# Reshaping a nanobody against beta-phosphoglucomutase

The starting design is a nanobody that sits against a mostly helical patch of beta-phosphoglucomutase from Cytophagales.

Target: MMVYKLRYNMPIAAVLLDMDGVVVDNLPYHVDAWLLFCEQHGIPLTREIFYKELNGMNSKDTFEWFYQREMSAEEVAHLEEKKELIYRNFYADHRKAAPGLVTFLETLQKEGIPCALATSAGKGNIDFIVDGLGIRSFFKAIVGGGEVKKGKPDPEIYLKAAQILGVDPAQCWVVEDSLQGVQAGLSAGMQVVGMTTSHTAAELSHTQIQVPHFVDLFDLIHAK

Starting nanobody: QVQLVESGGGLVQPRGSLRLSCAASGFTDPIGIFSWYRQAPGKEREMVSTILLLSGSINYSDSVKGRFTISRDNAKNTVYLHMNSLKPEDTAVYYCNAKTLKISPWGQGTQVTVSS

The predicted pose of the binder on its target:
Amino acid sequence: MMVYKLRYNMPIAAVLLDMDGVVVDNLPYHVDAWLLFCEQHGIPLTREIFYKELNGMNSKDTFEWFYQREMSAEEVAHLEEKKELIYRNFYADHRKAAPGLVTFLETLQKEGIPCALATSAGKGNIDFIVDGLGIRSFFKAIVGGGEVKKGKPDPEIYLKAAQILGVDPAQCWVVEDSLQGVQAGLSAGMQVVGMTTSHTAAELSHTQIQVPHFVDLFDLIHAK
Amino acid sequence: QVQLVESGGGLVQPRGSLRLSCAASGFTDPIGIFSWYRQAPGKEREMVSTILLLSGSINYSDSVKGRFTISRDNAKNTVYLHMNSLKPEDTAVYYCNAKTLKISPWGQGTQVTVSS
């Protein structure tokens, strides 16, 4: 019964989407960017180590893991820009919405359910994805990493998105793929859908529902 | 000078197999992505398969999934496309693309013809 809180007759005031691993299934391109960045900077990293130690980690923690020291926001921002330029370069011609995303967004729009994007990404990556896919008009609010003081797992980003939409957090659904993002949604008092693009369903078992893409999520919302 | 040379195309019967090769030379920057594309007469160029060389991720178009396999020989800087269960619809010029941070050159293509 609790698994079906997303059913048609359940009140949903808003849906809040993470971007990376949710709107786009782009983890391999971020992994490629990290591996190439590390090669260029003399940092030994393999894809096996990345998935074991770094998957789902924010950029500041990732750079501090690489360099084994605390790093200033300015130094992290500089290195992050180099890595994100690699990512955007390689992903540009391969940008693709997650399966079922556009149909899901159209359905929310037709049913009058506002949707927000809430992402740790900076403006450059937000514009790159949202304008590249032509989906900007579906989002009543877009909250990026630069618009909050504390990143995920802090609930600030999801609470800010709900505030902009003018909705009660308890009536919001979050779609997330990362452990830190799931914790941010739960700490915001929201219901969370785990998308299994970067973590397994078992790793996301603390979410209300686990799905691999929006096609399966859409079916669950309309289940009878 | 940067070169991508495709080979291995030819005429084949339906349900036959071919192995295409793309040899890369002259690159001064690391190649991050190799892709195979194809273009049938009167149609747009379409992605067939992509390999992200560092992460190891591989993607196939739905039309070839389960029939085609992409692979790479890192020592030779060569990418392969092993095509099985070929159909007349697979008839096209097949192009290799390699992408670095700075450039994304194309090969000249190799013709694959599957008799009807």

Residues are numbered sequentially along each chain, without an antibody numbering scheme. All structures and binding effects here come from computation, not experiment.

In the binder's CDR2, L52, L54 and S55 gather around target D32, with L54 and S55 hydrogen-bonding to it. In CDR1, I33 rests against target F90 and H94. In CDR3, K99 forms a salt bridge with target D93, while L101 lies against target L36, I86, N89 and F90. Each mutant is compared with the parent sequence, meaning the best design so far.

## 1. L53F

Would L53F likely compromise the binder's hold? Unlikely; the predicted hold stays about the same. In CDR2, leucine only grazes target D32, and phenylalanine grazes D32 and R47. The ring seems to find little to grip, and leucine stays.

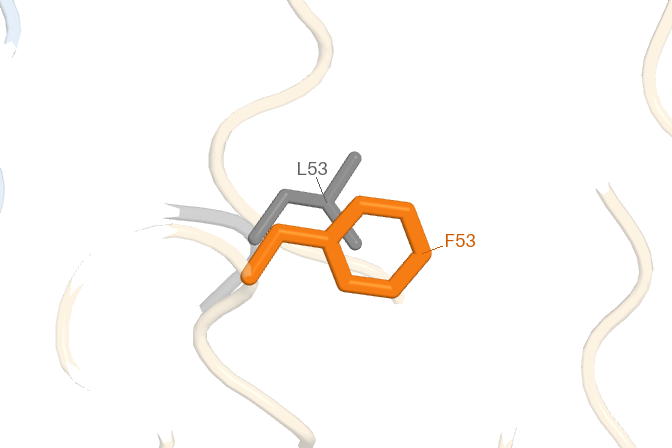
Binder L53F, with the old side chain gray, the new one orange, and no target residues (otherwise blue) near enough to draw. The close-ups each come from a single predicted structure, whose polar contacts are dashed; some don't hold up in repeat predictions, and the text doesn't count them.

## 2. S55R

Is predicted binding preserved in the S55R mutant? No, it is greatly reduced. Serine touches target V31 and hydrogen-bonds to D32, whereas arginine yields no reliable docking. Its charge could suit D32, but the long side chain probably lacks room.

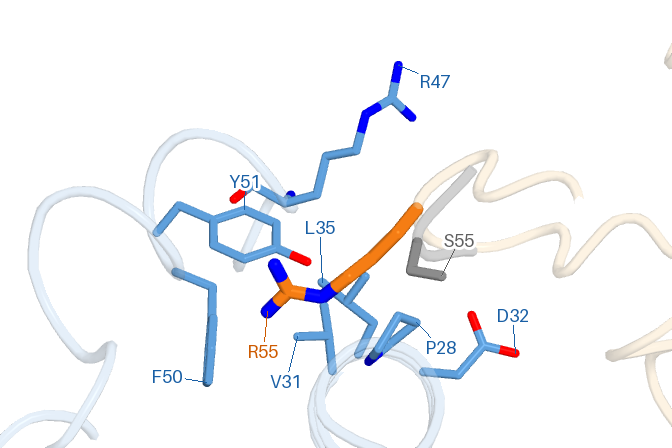
Binder S55R, overlaid on the parent's pose, near target P28, V31, D32 and R47.

## 3. K102D

True or false: K102D would outperform the parent sequence in predicted binding. True, and this mutant becomes the parent.

This CDR3 lysine has no lasting contact, and aspartate merely brushes target N89. Elsewhere, binder T100 gains a backbone hydrogen bond to N89 as K99 loses its hold on that residue. Binder L101 trades target L36 for Q40, and binder P30 meets target E39. The benefit may come from the loop resettling.

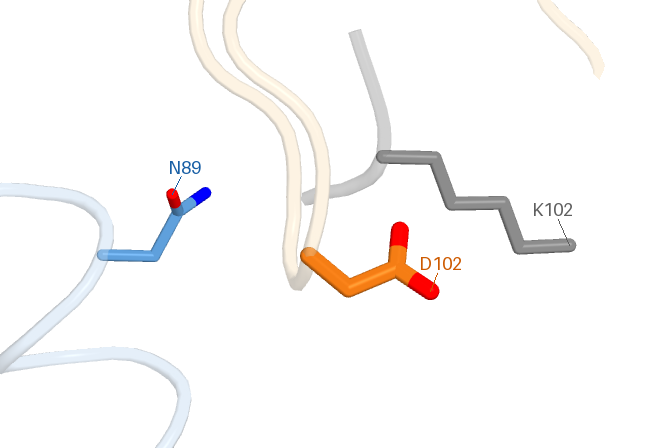
Binder K102D beside target N89.

## 4. I58T

Is the I58T mutant expected to bind worse? Yes, far worse. Neither side chain steadily touches the target, yet binder L54 and S55 lose hydrogen bonds to target D32 and the P28 backbone, respectively, even as K99 regains target N89. Isoleucine may brace CDR2 in a way the smaller, polar threonine cannot.

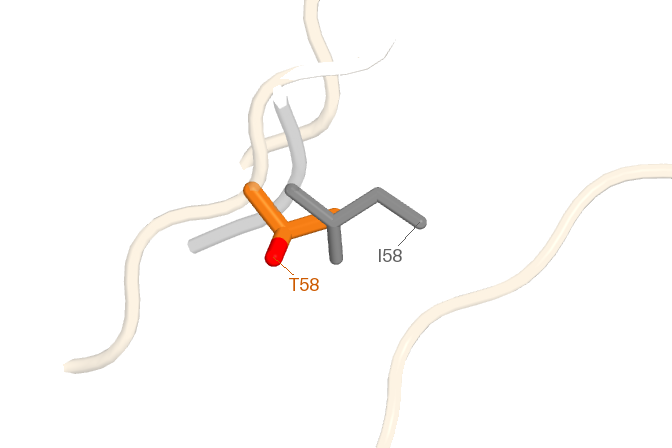
Binder I58T, with no target residue near enough to draw.

## 5. K99L

Suppose K99L were introduced: what would happen to binding? It would probably weaken sharply. Lysine lays its chain against target F90 and pairs its charge with D93. Leucine offers hydrocarbon without the charge, and no convincing complex emerges.

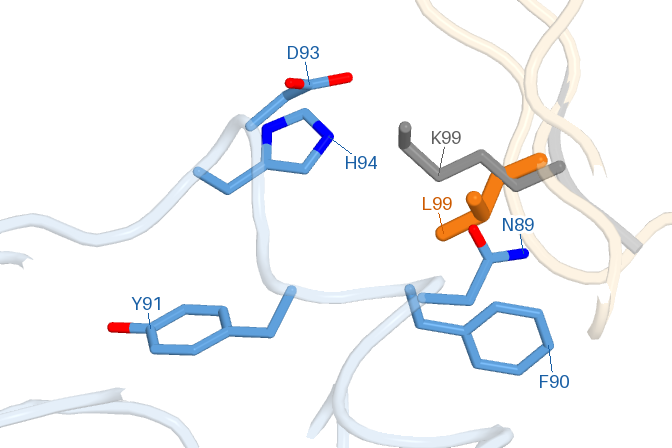
Binder K99L, overlaid on the parent's pose, near target N89, F90 and D93.

## 6. K99Q

Does K99Q favour predicted binding or disfavour it? It strongly disfavours it. Glutamine still touches target F90 and hydrogen-bonds to the N89 backbone, but the D93 salt bridge disappears. The binder shifts, and its L54 loses the bond to target D32. Together with leucine, this suggests that lysine's charge and reach matter.

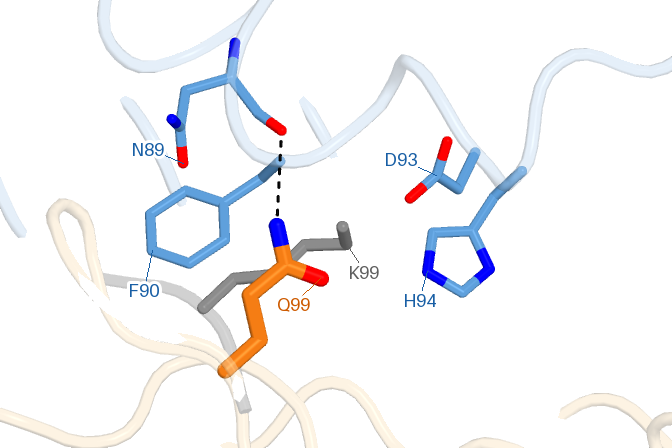
Binder K99Q near target N89, F90, D93 and H94.

## 7. S35N

Would S35N likely compromise the hold? Yes, it likely would. This CDR1 serine skims target H94, while asparagine hydrogen-bonds to it. Binder Y37 also gains a bond to target D93, but binder I103 loses its backbone bond to N89. The larger side chain may unsettle its neighbours enough to outweigh the gains.

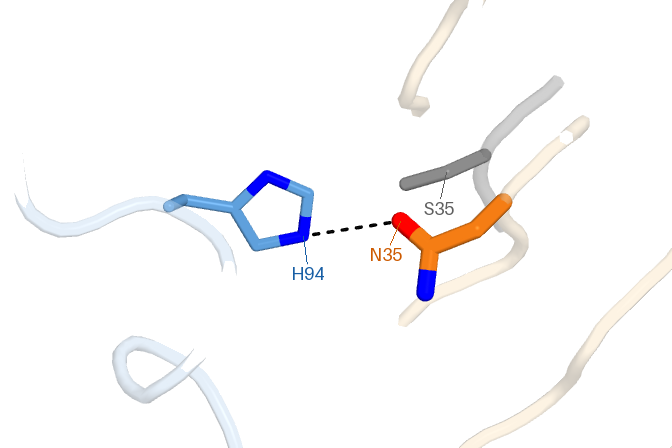
Binder S35N beside target H94.

## 8. S55L and D102N

Is predicted binding preserved with S55L and D102N together? No, it falls steeply, with no dependable pose. Leucine removes the hydroxyl from a serine nestled among target P28, V31 and D32, while asparagine removes a charge near target N89. Crowding at 55 would echo the arginine result, but the swaps cannot be separated here.

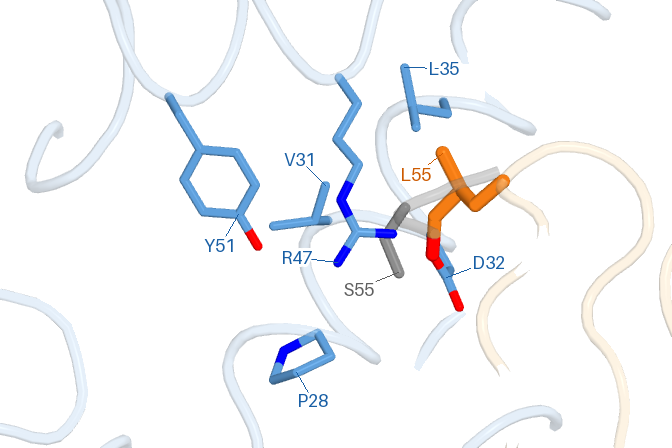
Binder S55L near target P28, V31, D32 and L35.

## 9. S55Y

True or false: S55Y would beat the parent sequence in predicted binding. False, it would fall far short, and the binder cannot be placed reliably. Tyrosine has a hydroxyl too, but at the end of a bulky ring, probably too far out to reproduce serine's bonding with target D32.

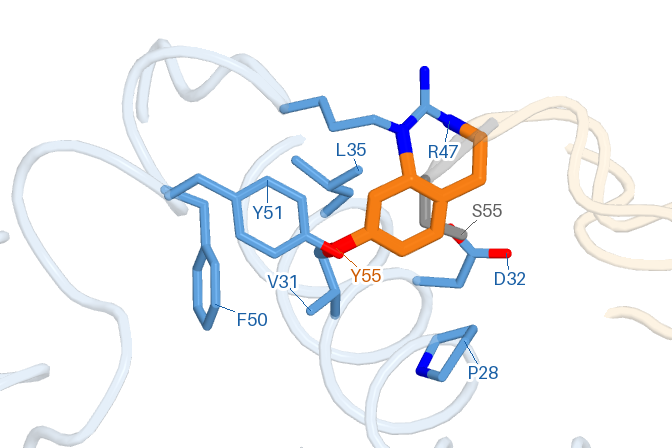
Binder S55Y near target P28, V31, D32 and R47.

## 10. P30R

Is the P30R mutant expected to bind worse? No, far better, and it becomes the parent. In CDR1, proline simply rests against target L36 and E39. Arginine keeps the L36 contact and forms a salt bridge with E39, plausibly the source of the gain. Binder Y37 also meets target H94, although S55 and S57 loosen around target P28.

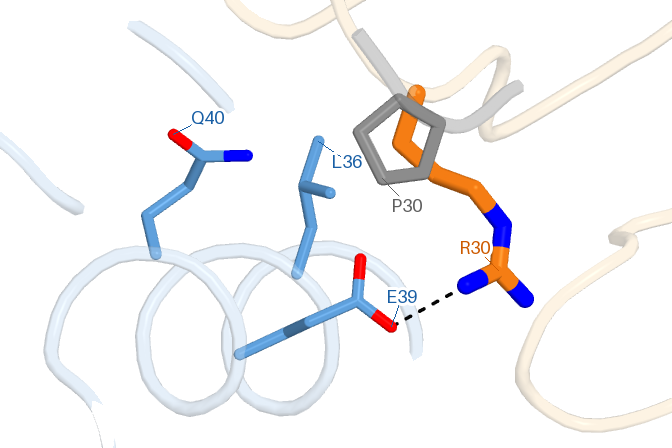
Binder P30R near target L36, E39 and Q40.

## 11. I58T with R30 in place

Suppose I58T were introduced into this parent: what would happen to binding? It would probably weaken. Position 58 again makes no lasting contact. Binder Y37 and T50 come away from target H94, while S57 regains target P28. The effect again looks indirect, consistent with isoleucine supporting the binder's shape.

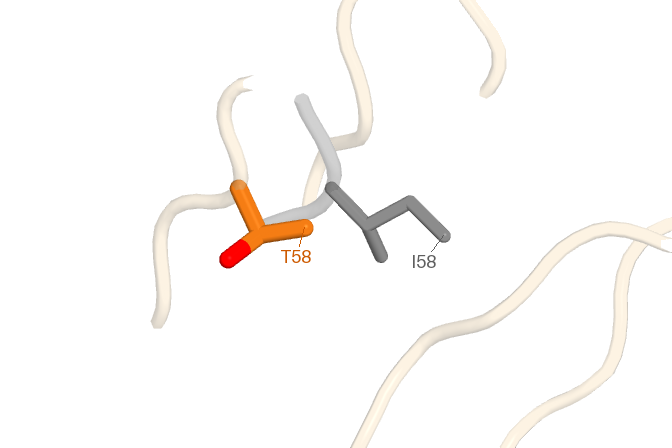
Binder I58T, again with no target residue near enough to draw.

## 12. R30Y and D102N

Does pairing R30Y with D102N favour predicted binding or disfavour it? It heavily disfavours it. Tyrosine loses arginine's contact with target L36 and its salt bridge to E39, and asparagine loses aspartate's light touch on target N89. The missing salt bridge is a natural suspect, though either swap could contribute.

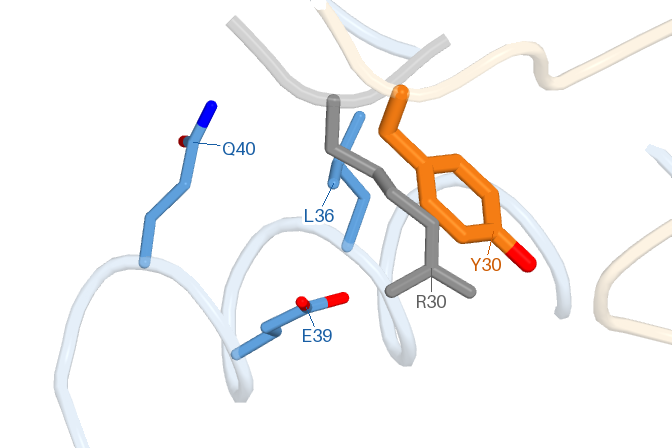
Binder R30Y near target L36, E39 and Q40.

## 13. S104L

Would S104L likely compromise the hold? Yes, likely by a wide margin. This CDR3 serine lies at the fringe of target N89 and D93, and leucine only brushes D93. Binder K99 and Y37 both lose contacts with D93, so a bulky, nonpolar group may disturb this polar corner.

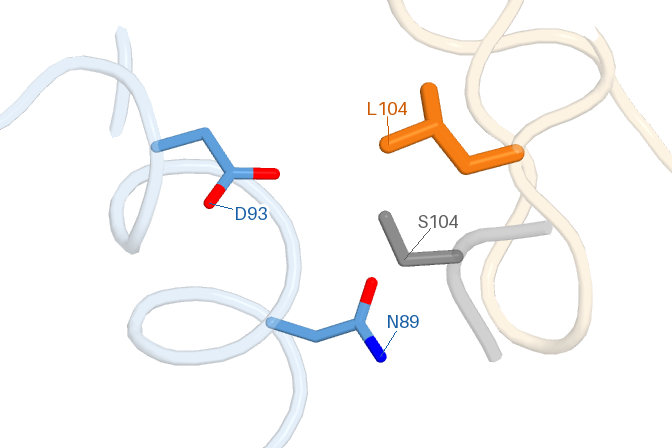
Binder S104L near target N89 and D93.

## 14. G32Y and F34Y

Is predicted binding preserved with G32Y and F34Y together? It is preserved and greatly improved, and both CDR1 swaps enter the parent sequence.

Glycine scarcely reaches target D32 and F90, whereas binder Y32 settles against target L36 and F90, a nonpolar surface well suited to a ring. Position 34 has no lasting contact before or after. Binder K99 gains a hydrogen bond to target N89, though R30 leaves target L36. The new ring contact is an appealing explanation, but neither swap is tested alone.

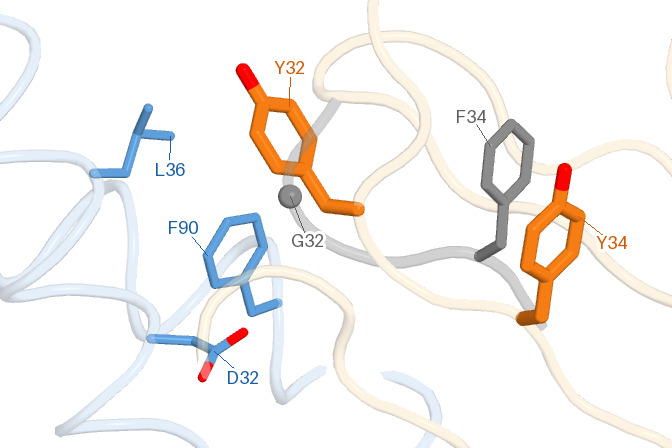
Binder G32Y and F34Y, with target D32, L36 and F90.

## 15. T50A

True or false: T50A would outdo the parent sequence in predicted binding. False, it would underperform. At this CDR2 position, threonine and alanine both only skim target Y29 and H94. Binder K99 loses a hydrogen bond to target N89, while I33, Y37 and M47 gain contacts. These changes do not clearly explain the decline.

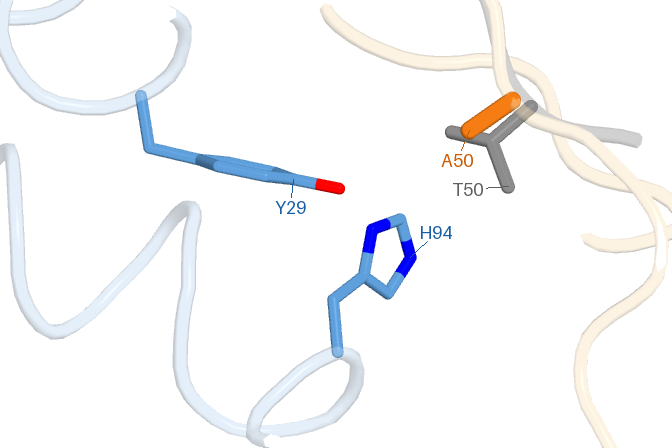
Binder T50A near target Y29 and H94.

## 16. S55M

Is the S55M mutant expected to bind worse? Yes, much worse. Serine now touches target R47 while still hydrogen-bonding to D32, and methionine gives no trustworthy pose. Even a flexible side chain seems too large here, and this one also lacks the hydroxyl.

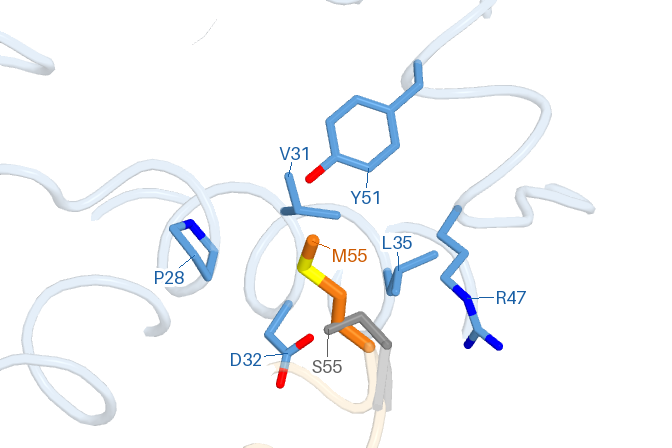
Binder S55M near target V31, D32, L35 and R47.

## 17. S35Y

Suppose S35Y were introduced: what would happen to binding? It would probably weaken. Where serine hardly meets target H94, tyrosine presses against it and hydrogen-bonds to target Y29. Binder I33 and Y37 gain contacts too, so contacts alone do not explain the result. As with asparagine, extra bulk may strain the surroundings.

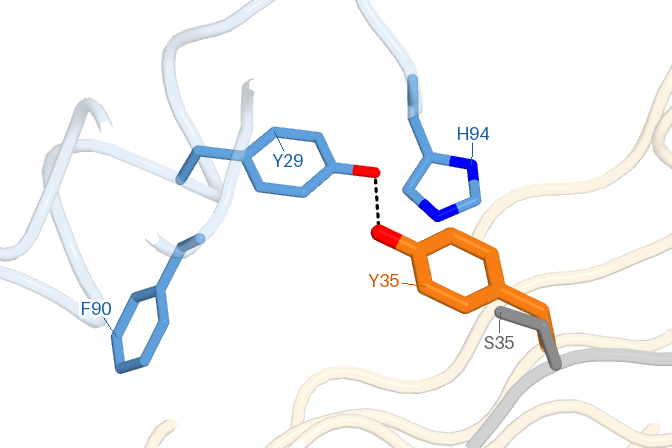
Binder S35Y near target Y29, F90 and H94.

## The best design

Mutant 14 is the best overall, carrying P30R, G32Y, F34Y and K102D. It is predicted to bind far better than the start, with a confidently modelled interface.

Final nanobody: QVQLVESGGGLVQPRGSLRLSCAASGFTDRIYIYSWYRQAPGKEREMVSTILLLSGSINYSDSVKGRFTISRDNAKNTVYLHMNSLKPEDTAVYYCNAKTLDISPWGQGTQVTVSS

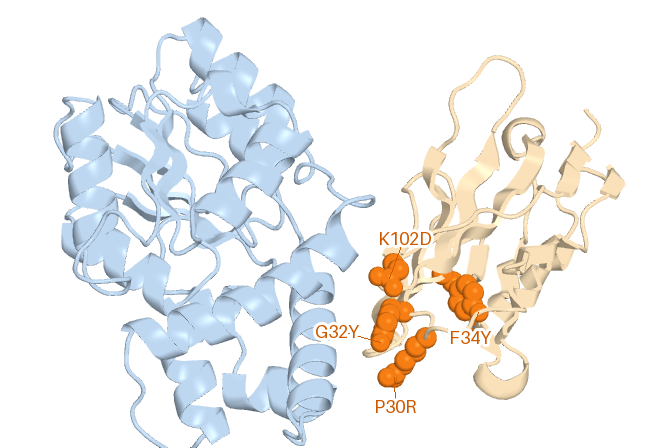
The final complex, with the target pale blue, the binder pale orange, and side chains that differ from the start as orange spheres.

## What this target wants

The predictions favour a binder that covers the nonpolar surface around target L36 and F90 and pairs with the polar residues nearby. Binder Y32 and L101 supply that cover, with I33 against target F90 and H94. Around target D32, binder L52 and L54 provide nonpolar contacts, while the L54 backbone and a small serine at 55 supply hydrogen bonds.

Long, positive side chains suit binder positions 30 and 99. R30 pairs with target E39, and K99, which pairs with target D93 in earlier designs, hydrogen-bonds to N89 in the final one. Aspartate is preferred to lysine at 102, despite little direct contact.

The predictions disfavour enlarging the binder's serines at 35, 55 and 104, removing the charge at 99, or trimming T50 and I58. Extra contacts alone are no guarantee of better predicted binding, and a residue away from the target can still matter.